The binder covers a patch on the catalytic domain of a glycoside hydrolase family 19 protein. The patch includes an early loop and its flanking helices, a second loop carrying both greasy and polar side chains, and the edge of a later helix.

Target sequence: MPITEQQLLQVLPKARTVAGIFLPALNRAMVRWKIDSRLRAAAFLAQIGHESGQLRVLVENLNYSADALVRTWPSRFTAETAPAYARQPEKIGNRVYSGRMGNGPESSGDGWRYRGRGLIQLTGRDNYRAAGAALGLPLEDRPELLEQAEHAALSAAWWWANHGLNELADAGRIQDIGSIINTGKPGRVPHGAAERKALYDIAVRVLA

The binder is a 112-residue nanobody (VHH) with this starting sequence: EVQLVESGGGLVQAGGSLRLSCVASGIDIKHIIMAWYRQPPGNERDWVATIVGTETAYADSVKGRFTVSRDNAKNTLYLQMNSLEPEDTATYYCWDAEFDIWGQGTLVTVSS

The predicted pose of the binder on its target:
Amino acid sequence: MPITEQQLLQVLPKARTVAGIFLPALNRAMVRWKIDSRLRAAAFLAQIGHESGQLRVLVENLNYSADALVRTWPSRFTAETAPAYARQPEKIGNRVYSGRMGNGPESSGDGWRYRGRGLIQLTGRDNYRAAGAALGLPLEDRPELLEQAEHAALSAAWWWANHGLNELADAGRIQDIGSIINTGKPGRVPHGAAERKALYDIAVRVLA
Amino acid sequence: EVQLVESGGGLVQAGGSLRLSCVASGIDIKHIIMAWYRQPPGNERDWVATIVGTETAYADSVKGRFTVSRDNAKNTLYLQMNSLEPEDTATYYCWDAEFDIWGQGTLVTVSS
């Protein structure tokens, strides 16, 4: 269902500077992918708000310290190896996403090229290819297109619908929605669960 | 460290033009959302223009007269200001959405 700029800013107050750009894109994307009820829209806004820093971050920042690399990816870094990557986003991306989600080896550059973009942080070569096919955009060849507000909104709404999240929103299963976005599976406690829930509660009230 | 440094301000007569620059260091502005704000003397900071990817938006008071753009090779955000009016007198700031960093500002004075 279409939302107003006032409603968007009541849910996502930090989006004030970008709302004029994102609002029309979000409304078109929600109509296209059937995010067309109060509960669906509230859940969608809460999740994209959490994932994108309230519409202010479209591209994953991989500028990790050595300690943060070890904490975040202990299977990829040790205290001995992490300093060689610290504060080097491209090297980090190619290391942490190598051989995953259809990415080639670290030397291919795929991890950095297909790093997280858009309002739900679409990541990985296979995911960019699938989104491109569904949306009619050359995303595998030009992944940076997801840095535009229209494509960021459309890909997020497509991904949402393609993963059955409209139906989970109808059932009030908000933690499962966050779990699927964060971990790929239902039934987990997602990172940022409290923030996602708080945004949802506000959005339900605002969209009444 | 992330730093934004504005320049290009000055005194201009009404009807004139200025181009403001904001040079960024410590971040790659190609991938981030950026904006211009202005603070008229004795007033609050007001939003002027935003850029997201290649898309732009403007406050009603400047629409049609101001253009925000960026040169990714120079890591520089621009504000082209045409048909300046005395009401445009302000300190102009660039802002980065990801880190919530502000520049020091550059003063624009438009005389009648």
């Amino acid at each position: 269902m279409p939302i107003t700029e006032q409603q968007l800013l009541q849910v996502l107050p930090k989006a004030r500077t970008v709302a004029g750009i994102f609002l029309p894109a979000l409304n078109r994307a929600m109509v296209r992918w059937k995010i067309d009820s109060r509960l669906r829209a509230a859940a969608f806004l809460a999740q994209i708000g959490h994932e994108s820093g309230q519409l202010r971050v479209l591209v994953e920042n991989l500028n990790y310290s050595a300690d943060a690399l070890v904490r975040t990816w202990p299977s990829r870094f040790t205290a001995e190896t992490a300093p060689a990557y610290a504060r080097q986003p491209e090297k980090i991306g190619n290391r942490v996403y190598s051989g995953r989600m259809g990415n080639g080896p670290e030397s291919s550059g795929d991890g950095w090229r297909y790093r997280g973009r858009g309002l739900i942080q679409l990541t990985g070569r296979d995911n960019y290819r699938a989104a491109g096919a569904a949306l009619g955009l050359p995303l595998e060849d030009r992944p940076e297109l997801l840095e535009q507000a229209e494509h960021a909104a459309l890909s997020a709404a497509w991904w949402w619908a393609n993963h059955g999240l409209n139906e989970l929103a109808d059932a009030g299963r908000i933690q499962d929605i966050g779990s699927i976005i964060n971990t790929g599976k239902p039934g987990r406690v997602p990172h940022g669960a409290a923030e996602r829930k708080a945004l949802y509660d506000i959005a339900v009230r605002v969209l009444a | 460290e992330v730093q934004l440094v504005e320049s290009g301000g000055g005194l201009v007569q009404a009807g004139g033009s200025l181009r403001l620059s904001c040079v960024a260091s410590g971040i790659d502005i190609k991938h981030i959302i950026m904006a211009w704000y202005r603070q008229p003397p004795g007033n609050e900071r007001d939003w002027v223009a935003t850029i997201v990817g290649t898309e732009t938006a403007y406050a009603d008071s400047v629409k049609g007269r101001f253009t925000v753009s960026r040169d990714n090779a120079k890591n520089t955000l621009y504000l082209q200001m045409n048909s300046l009016e005395p009401e445009d007198t302000a300190t102009y700031y660039c802002w980065d959405a990801e880190f919530d960093i502000w520049g020091q500002g550059t003063l624009v004075t438009v005389s009648s």

Residues are numbered sequentially along each chain, not by an antibody scheme. All structures and binding changes here are computed, and none is confirmed by measurement. Each candidate is made from, and compared with, the best design so far, called the template.

## Candidate 1: Ile33→Leu

The predicted affinity class for Ile33→Leu is severely compromised. In the template, Ile33 of CDR1 rests against the target's Val18 and Arg56. With leucine, no reliable binding arrangement emerges. The two side chains are equal in size and similarly greasy, so the position of the branch probably matters.

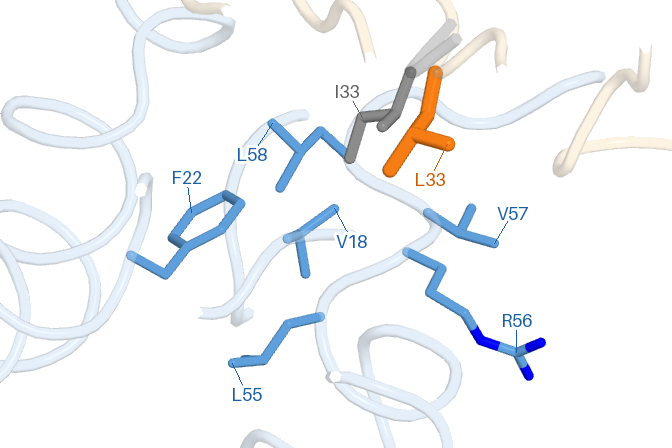
Ile33→Leu near target Val18, Arg56 and Leu58, with the old side chain gray, the new one orange and target residues blue. These views use one predicted model apiece and draw its polar contacts as dashes; the text goes by what most predictions agree on, which may be fewer bonds.

## Candidate 2: Val52→Arg

The thing to know about Val52→Arg is that it is predicted to weaken the interaction greatly. Val52 of CDR2 lies against the target's helical residues Ile21 and Phe22, whereas the arginine variant cannot be placed with confidence. A long, charged side chain is presumably a poor match for this hydrophobic pair.

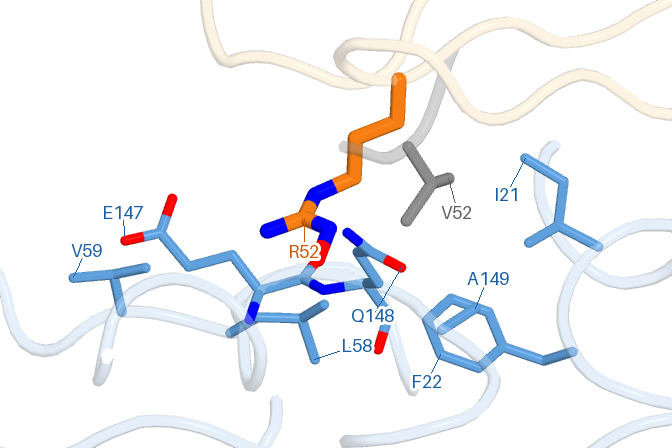
Val52→Arg beside target Ile21, Phe22 and their neighbors.

## Candidate 3: Ile33→Gly

The Ile33→Gly variant is expected to lose much of its affinity. Glycine removes the side chain that meets the target's Val18 and Arg56, and the modelled complex becomes uncertain. The likely costs are lost hydrophobic contact and a looser backbone.

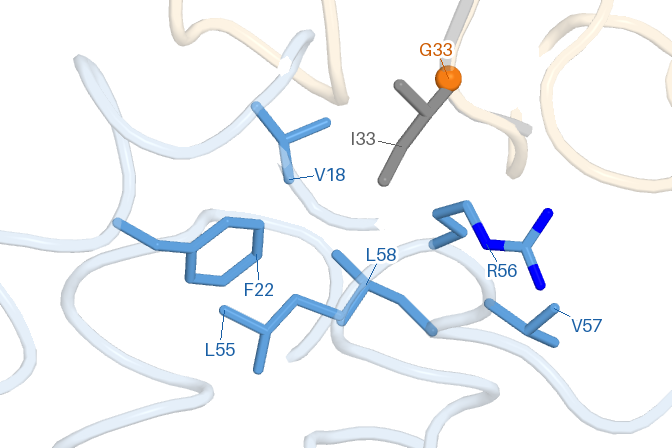
Ile33→Gly, laid onto the template's pose, near target Val18, Arg56 and Leu58.

## Candidate 4: Ala35→Gln

Ala35→Gln yields a binder predicted to grip the target about as firmly as the template does. Ala35 of CDR1 only grazes the target's Thr17, while glutamine hydrogen-bonds to it. Elsewhere, binder Phe99 gains contact with target Asn61, and binder Thr50 stops resting against Thr17. These changes may cancel out, and the template keeps alanine.

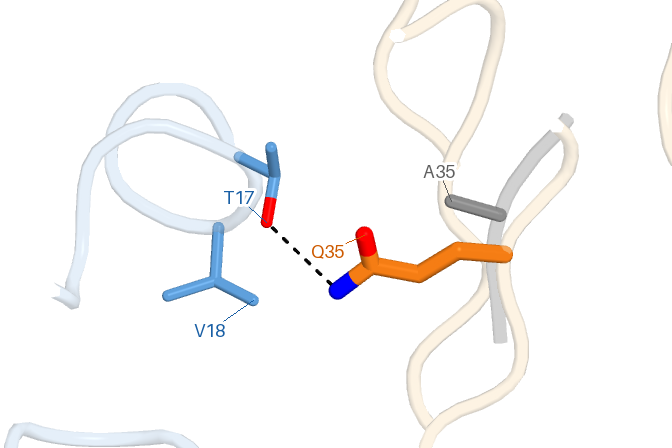
Ala35→Gln next to target Thr17 and Val18.

## Candidate 5: Ile33→Pro

For Ile33→Pro, the computed affinity class is badly compromised. Isoleucine's contacts with target Val18 and Arg56 give way to a complex with no dependable orientation. Proline is nonpolar, but its ring curls back onto the backbone and probably cannot fill the same space.

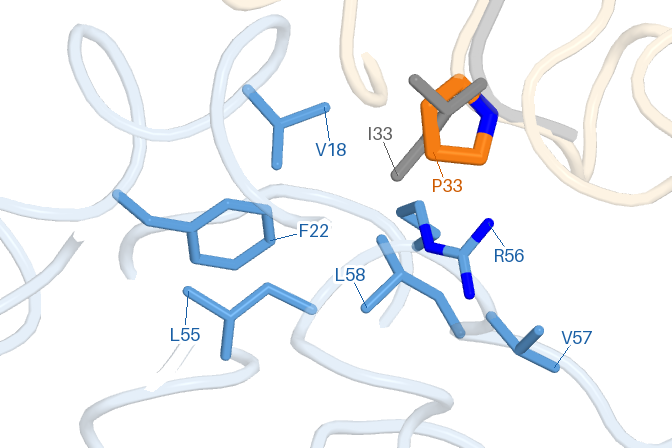
Ile33→Pro facing target Val18, Arg56 and Leu58.

## Candidate 6: Lys30→Glu

The point about Lys30→Glu is that it strengthens the predicted interaction. Position 30 of CDR1 is peripheral, and both side chains merely brush the target's Glu147. Binder Ile33 does gain a contact with target Leu58, which may reflect a small settling of the loop. Local contacts do not explain why an acidic residue is favored near another acid. Glu30 joins the template.

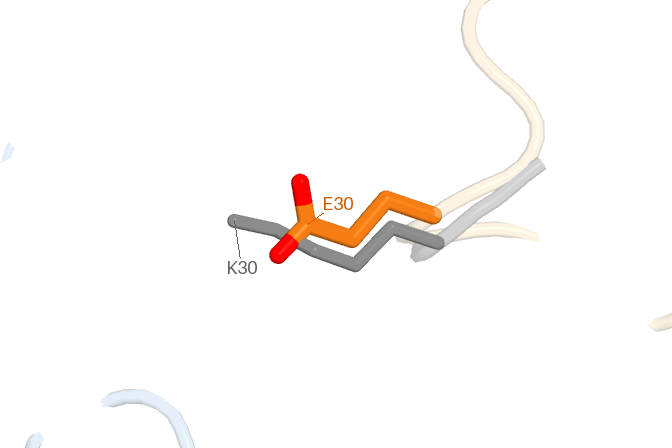
Lys30→Glu, with no target residue close enough to be drawn.

## Candidate 7: Ala35→Pro

The Ala35→Pro variant is predicted to gain affinity. Proline sits snugly against target Thr17, which alanine hardly reaches, and binder Asp46 forms a salt bridge with target Arg16. Three contacts go: the hydrogen bonds from binder His31 to target Arg115 and from binder Glu55 to the backbone of target Ala149, and binder Thr50's contact with target Ile21. The closer fit and the salt bridge plausibly outweigh these losses. Pro35 is carried forward alongside Glu30.

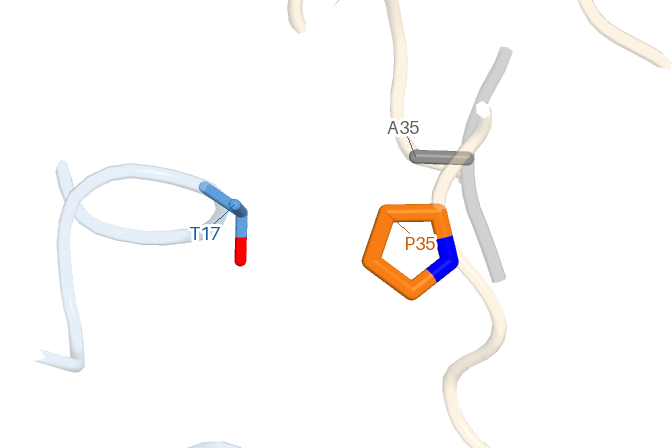
Ala35→Pro beside target Thr17.

## Candidate 8: Gly53→Leu

Gly53→Leu gives a binder modelled to grip less firmly than the template. Gly53 of CDR2 only skims the target's Glu147, while leucine reaches Gln148. The new contact puts a greasy group against a polar one, and the loop may also need glycine's backbone freedom. Glycine stays.

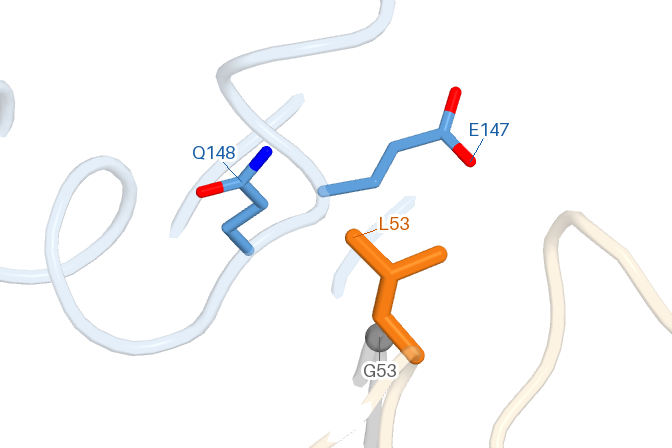
Gly53→Leu near target Glu147 and Gln148.

## Candidate 9: Thr56→Val

The expected affinity class for Thr56→Val is compromised. Either side chain at this CDR2 position makes only glancing contact with target Ile21, but the interface shifts around it. Binder Thr50 gains contact with target Thr17 and Val18, and binder Val52 with Val18. Meanwhile, binder Ile33 leaves Val18, Pro35 leaves Thr17, and the Asp46 salt bridge to target Arg16 breaks. The exchange appears unfavorable, though why removing a hydroxyl causes it is unclear. Threonine stays.

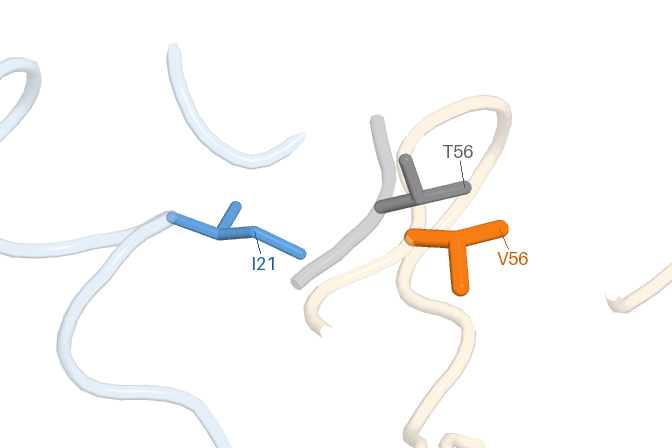
Thr56→Val near target Ile21.

## Candidate 10: His31→Ile

What matters about His31→Ile is that it sharply weakens the predicted interaction. His31 of CDR1 lies against the target's Val59 and Glu147 and hydrogen-bonds to the latter. The isoleucine variant has no trustworthy docked position. Its side chain cannot make that bond, which probably leaves the target's carboxylate short of a partner.

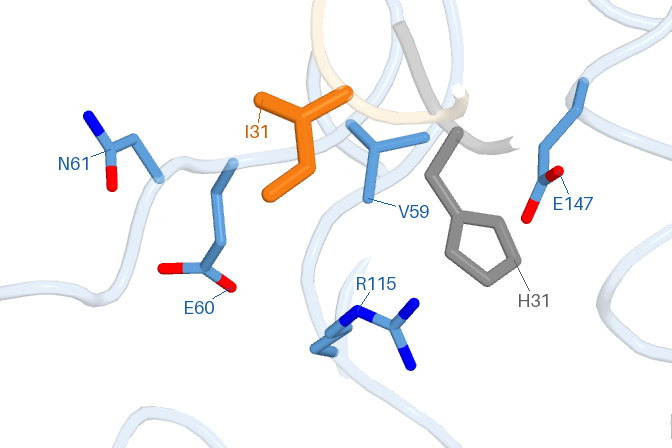
His31→Ile among target Val59, Asn61, Arg115 and Glu147.

## Candidate 11: Pro35→Val

The Pro35→Val variant is expected to lose affinity. Valine still meets target Thr17, and binder Thr50 gains contact with Thr17 and Ile21. However, the Asp46 salt bridge to target Arg16 disappears, as does the close fit of binder Ile33 against target Leu58 and of binder Glu98 against target Asn61. Proline's advantage may lie in how it seats the rest of the binder, and it is retained.

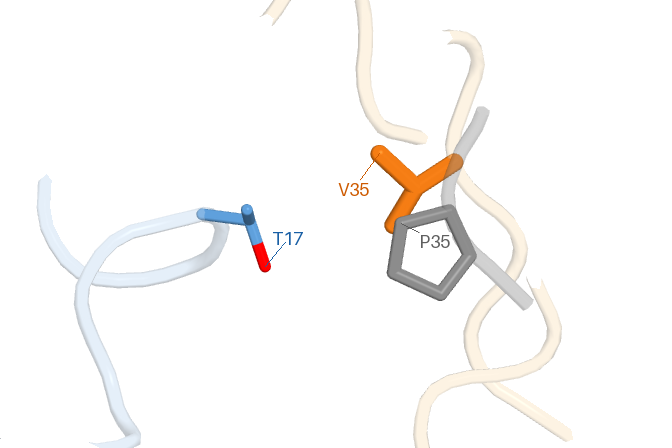
Pro35→Val beside target Thr17.

## Candidate 12: Ile33→Val

Ile33→Val produces a binder predicted to hold the target far less firmly. The template's Ile33 spans target Val18, Arg56 and Leu58. Valine, one carbon shorter, keeps only Arg56 and loses both hydrophobic partners. Together with the leucine, glycine and proline results, this suggests that the site needs both the length and the branching of isoleucine.

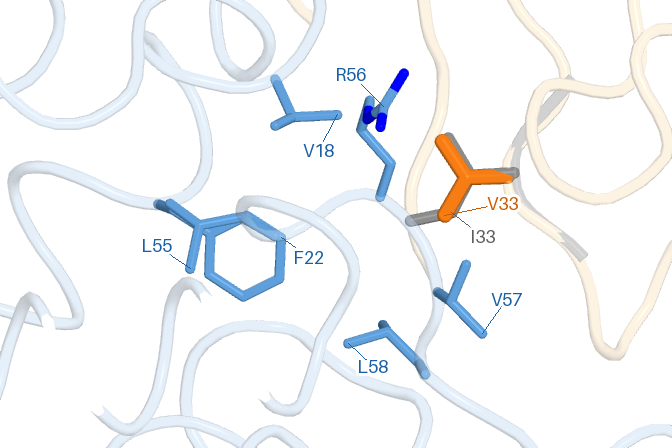
Ile33→Val facing target Val18, Arg56 and Leu58.

## Candidate 13: Thr50→Ala

The predicted affinity class for Thr50→Ala is heavily compromised. Thr50 of CDR2 hydrogen-bonds to the backbone of target Thr17. Alanine has no hydroxyl, and the variant's placement on the target is uncertain. That bond likely helps hold the binder in register, though the loss of bulk may also count.

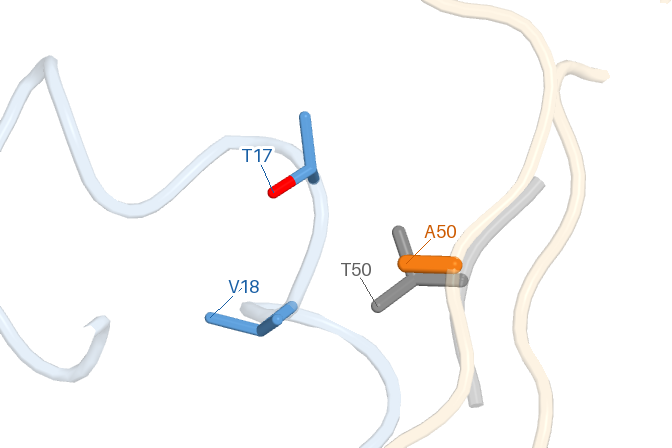
Thr50→Ala near target Thr17 and Val18.

## Candidate 14: Ala57→Asp

The thing to note about Ala57→Asp is that it is computed to strengthen the interaction. Ala57 of CDR2 touches target Ile21, and aspartate keeps that contact while extending to Gly20. Because glycine has no side chain, it probably leaves room for a larger residue to approach the helix. No new hydrogen bond or salt bridge appears, so any role for the charge is unexplained. Asp57 joins Glu30 and Pro35 in the template.

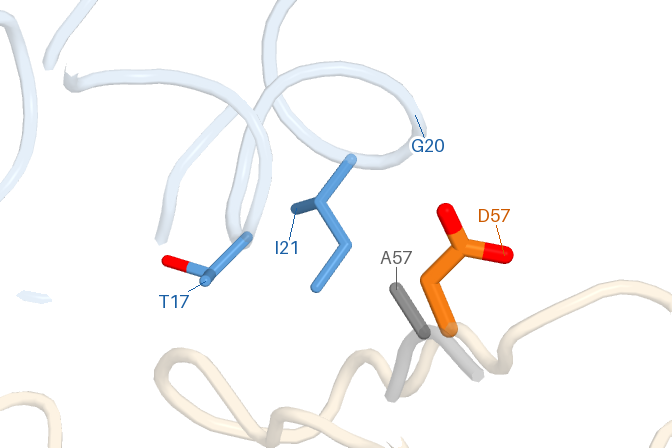
Ala57→Asp beside target Thr17, Gly20 and Ile21.

## Candidate 15: Pro35→Leu

The Pro35→Leu variant is predicted to lose a great deal of affinity. Leucine still contacts target Thr17, but the binder's framework residue Tyr37 no longer lies against it. Binder Glu55 regains its hydrogen bond to the backbone of target Ala149, evidently without making up the difference. Size alone is an unlikely cause, since glutamine is tolerated in place of alanine in the starting design. A branched, greasy side chain may fit around Thr17 less well than proline's ring, which stays.

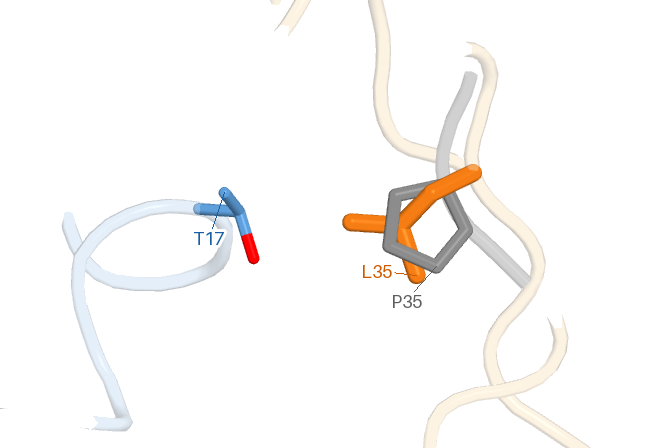
Pro35→Leu beside target Thr17.

## Candidate 16: Gly53→Leu

On the template that now carries Asp57, Gly53→Leu yields a binder expected to grip far less firmly. Glycine again sits at the fringe of target Glu147, but this time the leucine variant has no credible bound arrangement. The direction matches the earlier attempt and supports the idea that this loop needs a small or flexible residue. The contacts do not explain the larger penalty.

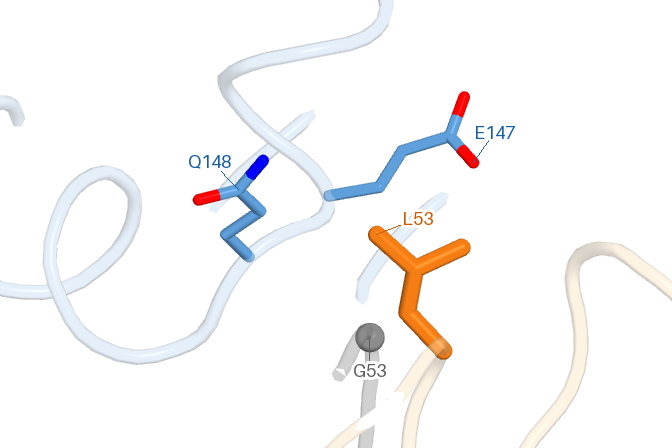
Gly53→Leu near target Glu147 and Gln148.

## What the target favors

The best design is Lys30→Glu + Ala35→Pro + Ala57→Asp. It is predicted to bind far better than the starting nanobody, and its interface is modelled with confidence.

Final sequence: EVQLVESGGGLVQAGGSLRLSCVASGIDIEHIIMPWYRQPPGNERDWVATIVGTETDYADSVKGRFTVSRDNAKNTLYLQMNSLEPEDTATYYCWDAEFDIWGQGTLVTVSS

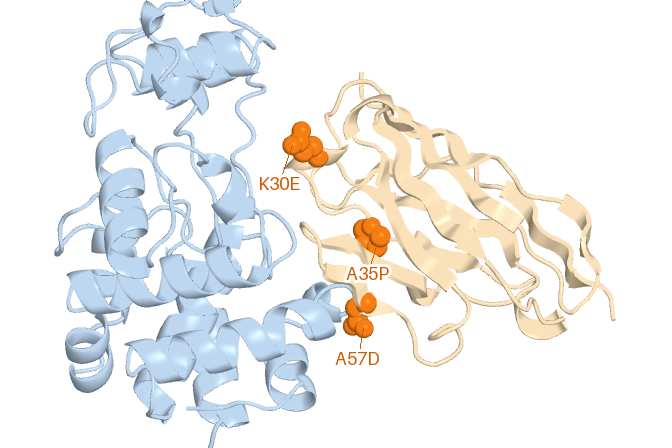
The whole final complex, with the target pale blue, the binder pale orange and the side chains that differ from the start as orange spheres.

The predictions favor keeping four binder residues that carry the interface. His31 supplies a hydrogen-bonding ring for target Glu147 and rests on Val59. Ile33 provides the right hydrophobic shape for target Val18, Arg56 and Leu58. Thr50 offers a hydroxyl to the backbone of target Thr17, and Val52 presents a compact, nonpolar side chain to target Ile21 and Phe22.

Further modelled contacts come from binder positions that are not varied here. Tyr37 and Trp47 lie against target Thr17, Glu55 against Ile21, and Ala97 against Arg56. Glu98 touches target Val57 and Asn61 and hydrogen-bonds to the latter.

The predicted gains come from positions that start with little contact: proline at 35 against target Thr17, aspartate at 57 over target Gly20 and Ile21, and glutamate at the peripheral position 30. The predictions argue against replacing Ile33, even with leucine or valine, removing the polar groups at 31, 50 or 56, and putting arginine at 52. They also disfavor leucine at 53 and valine or leucine in place of Pro35.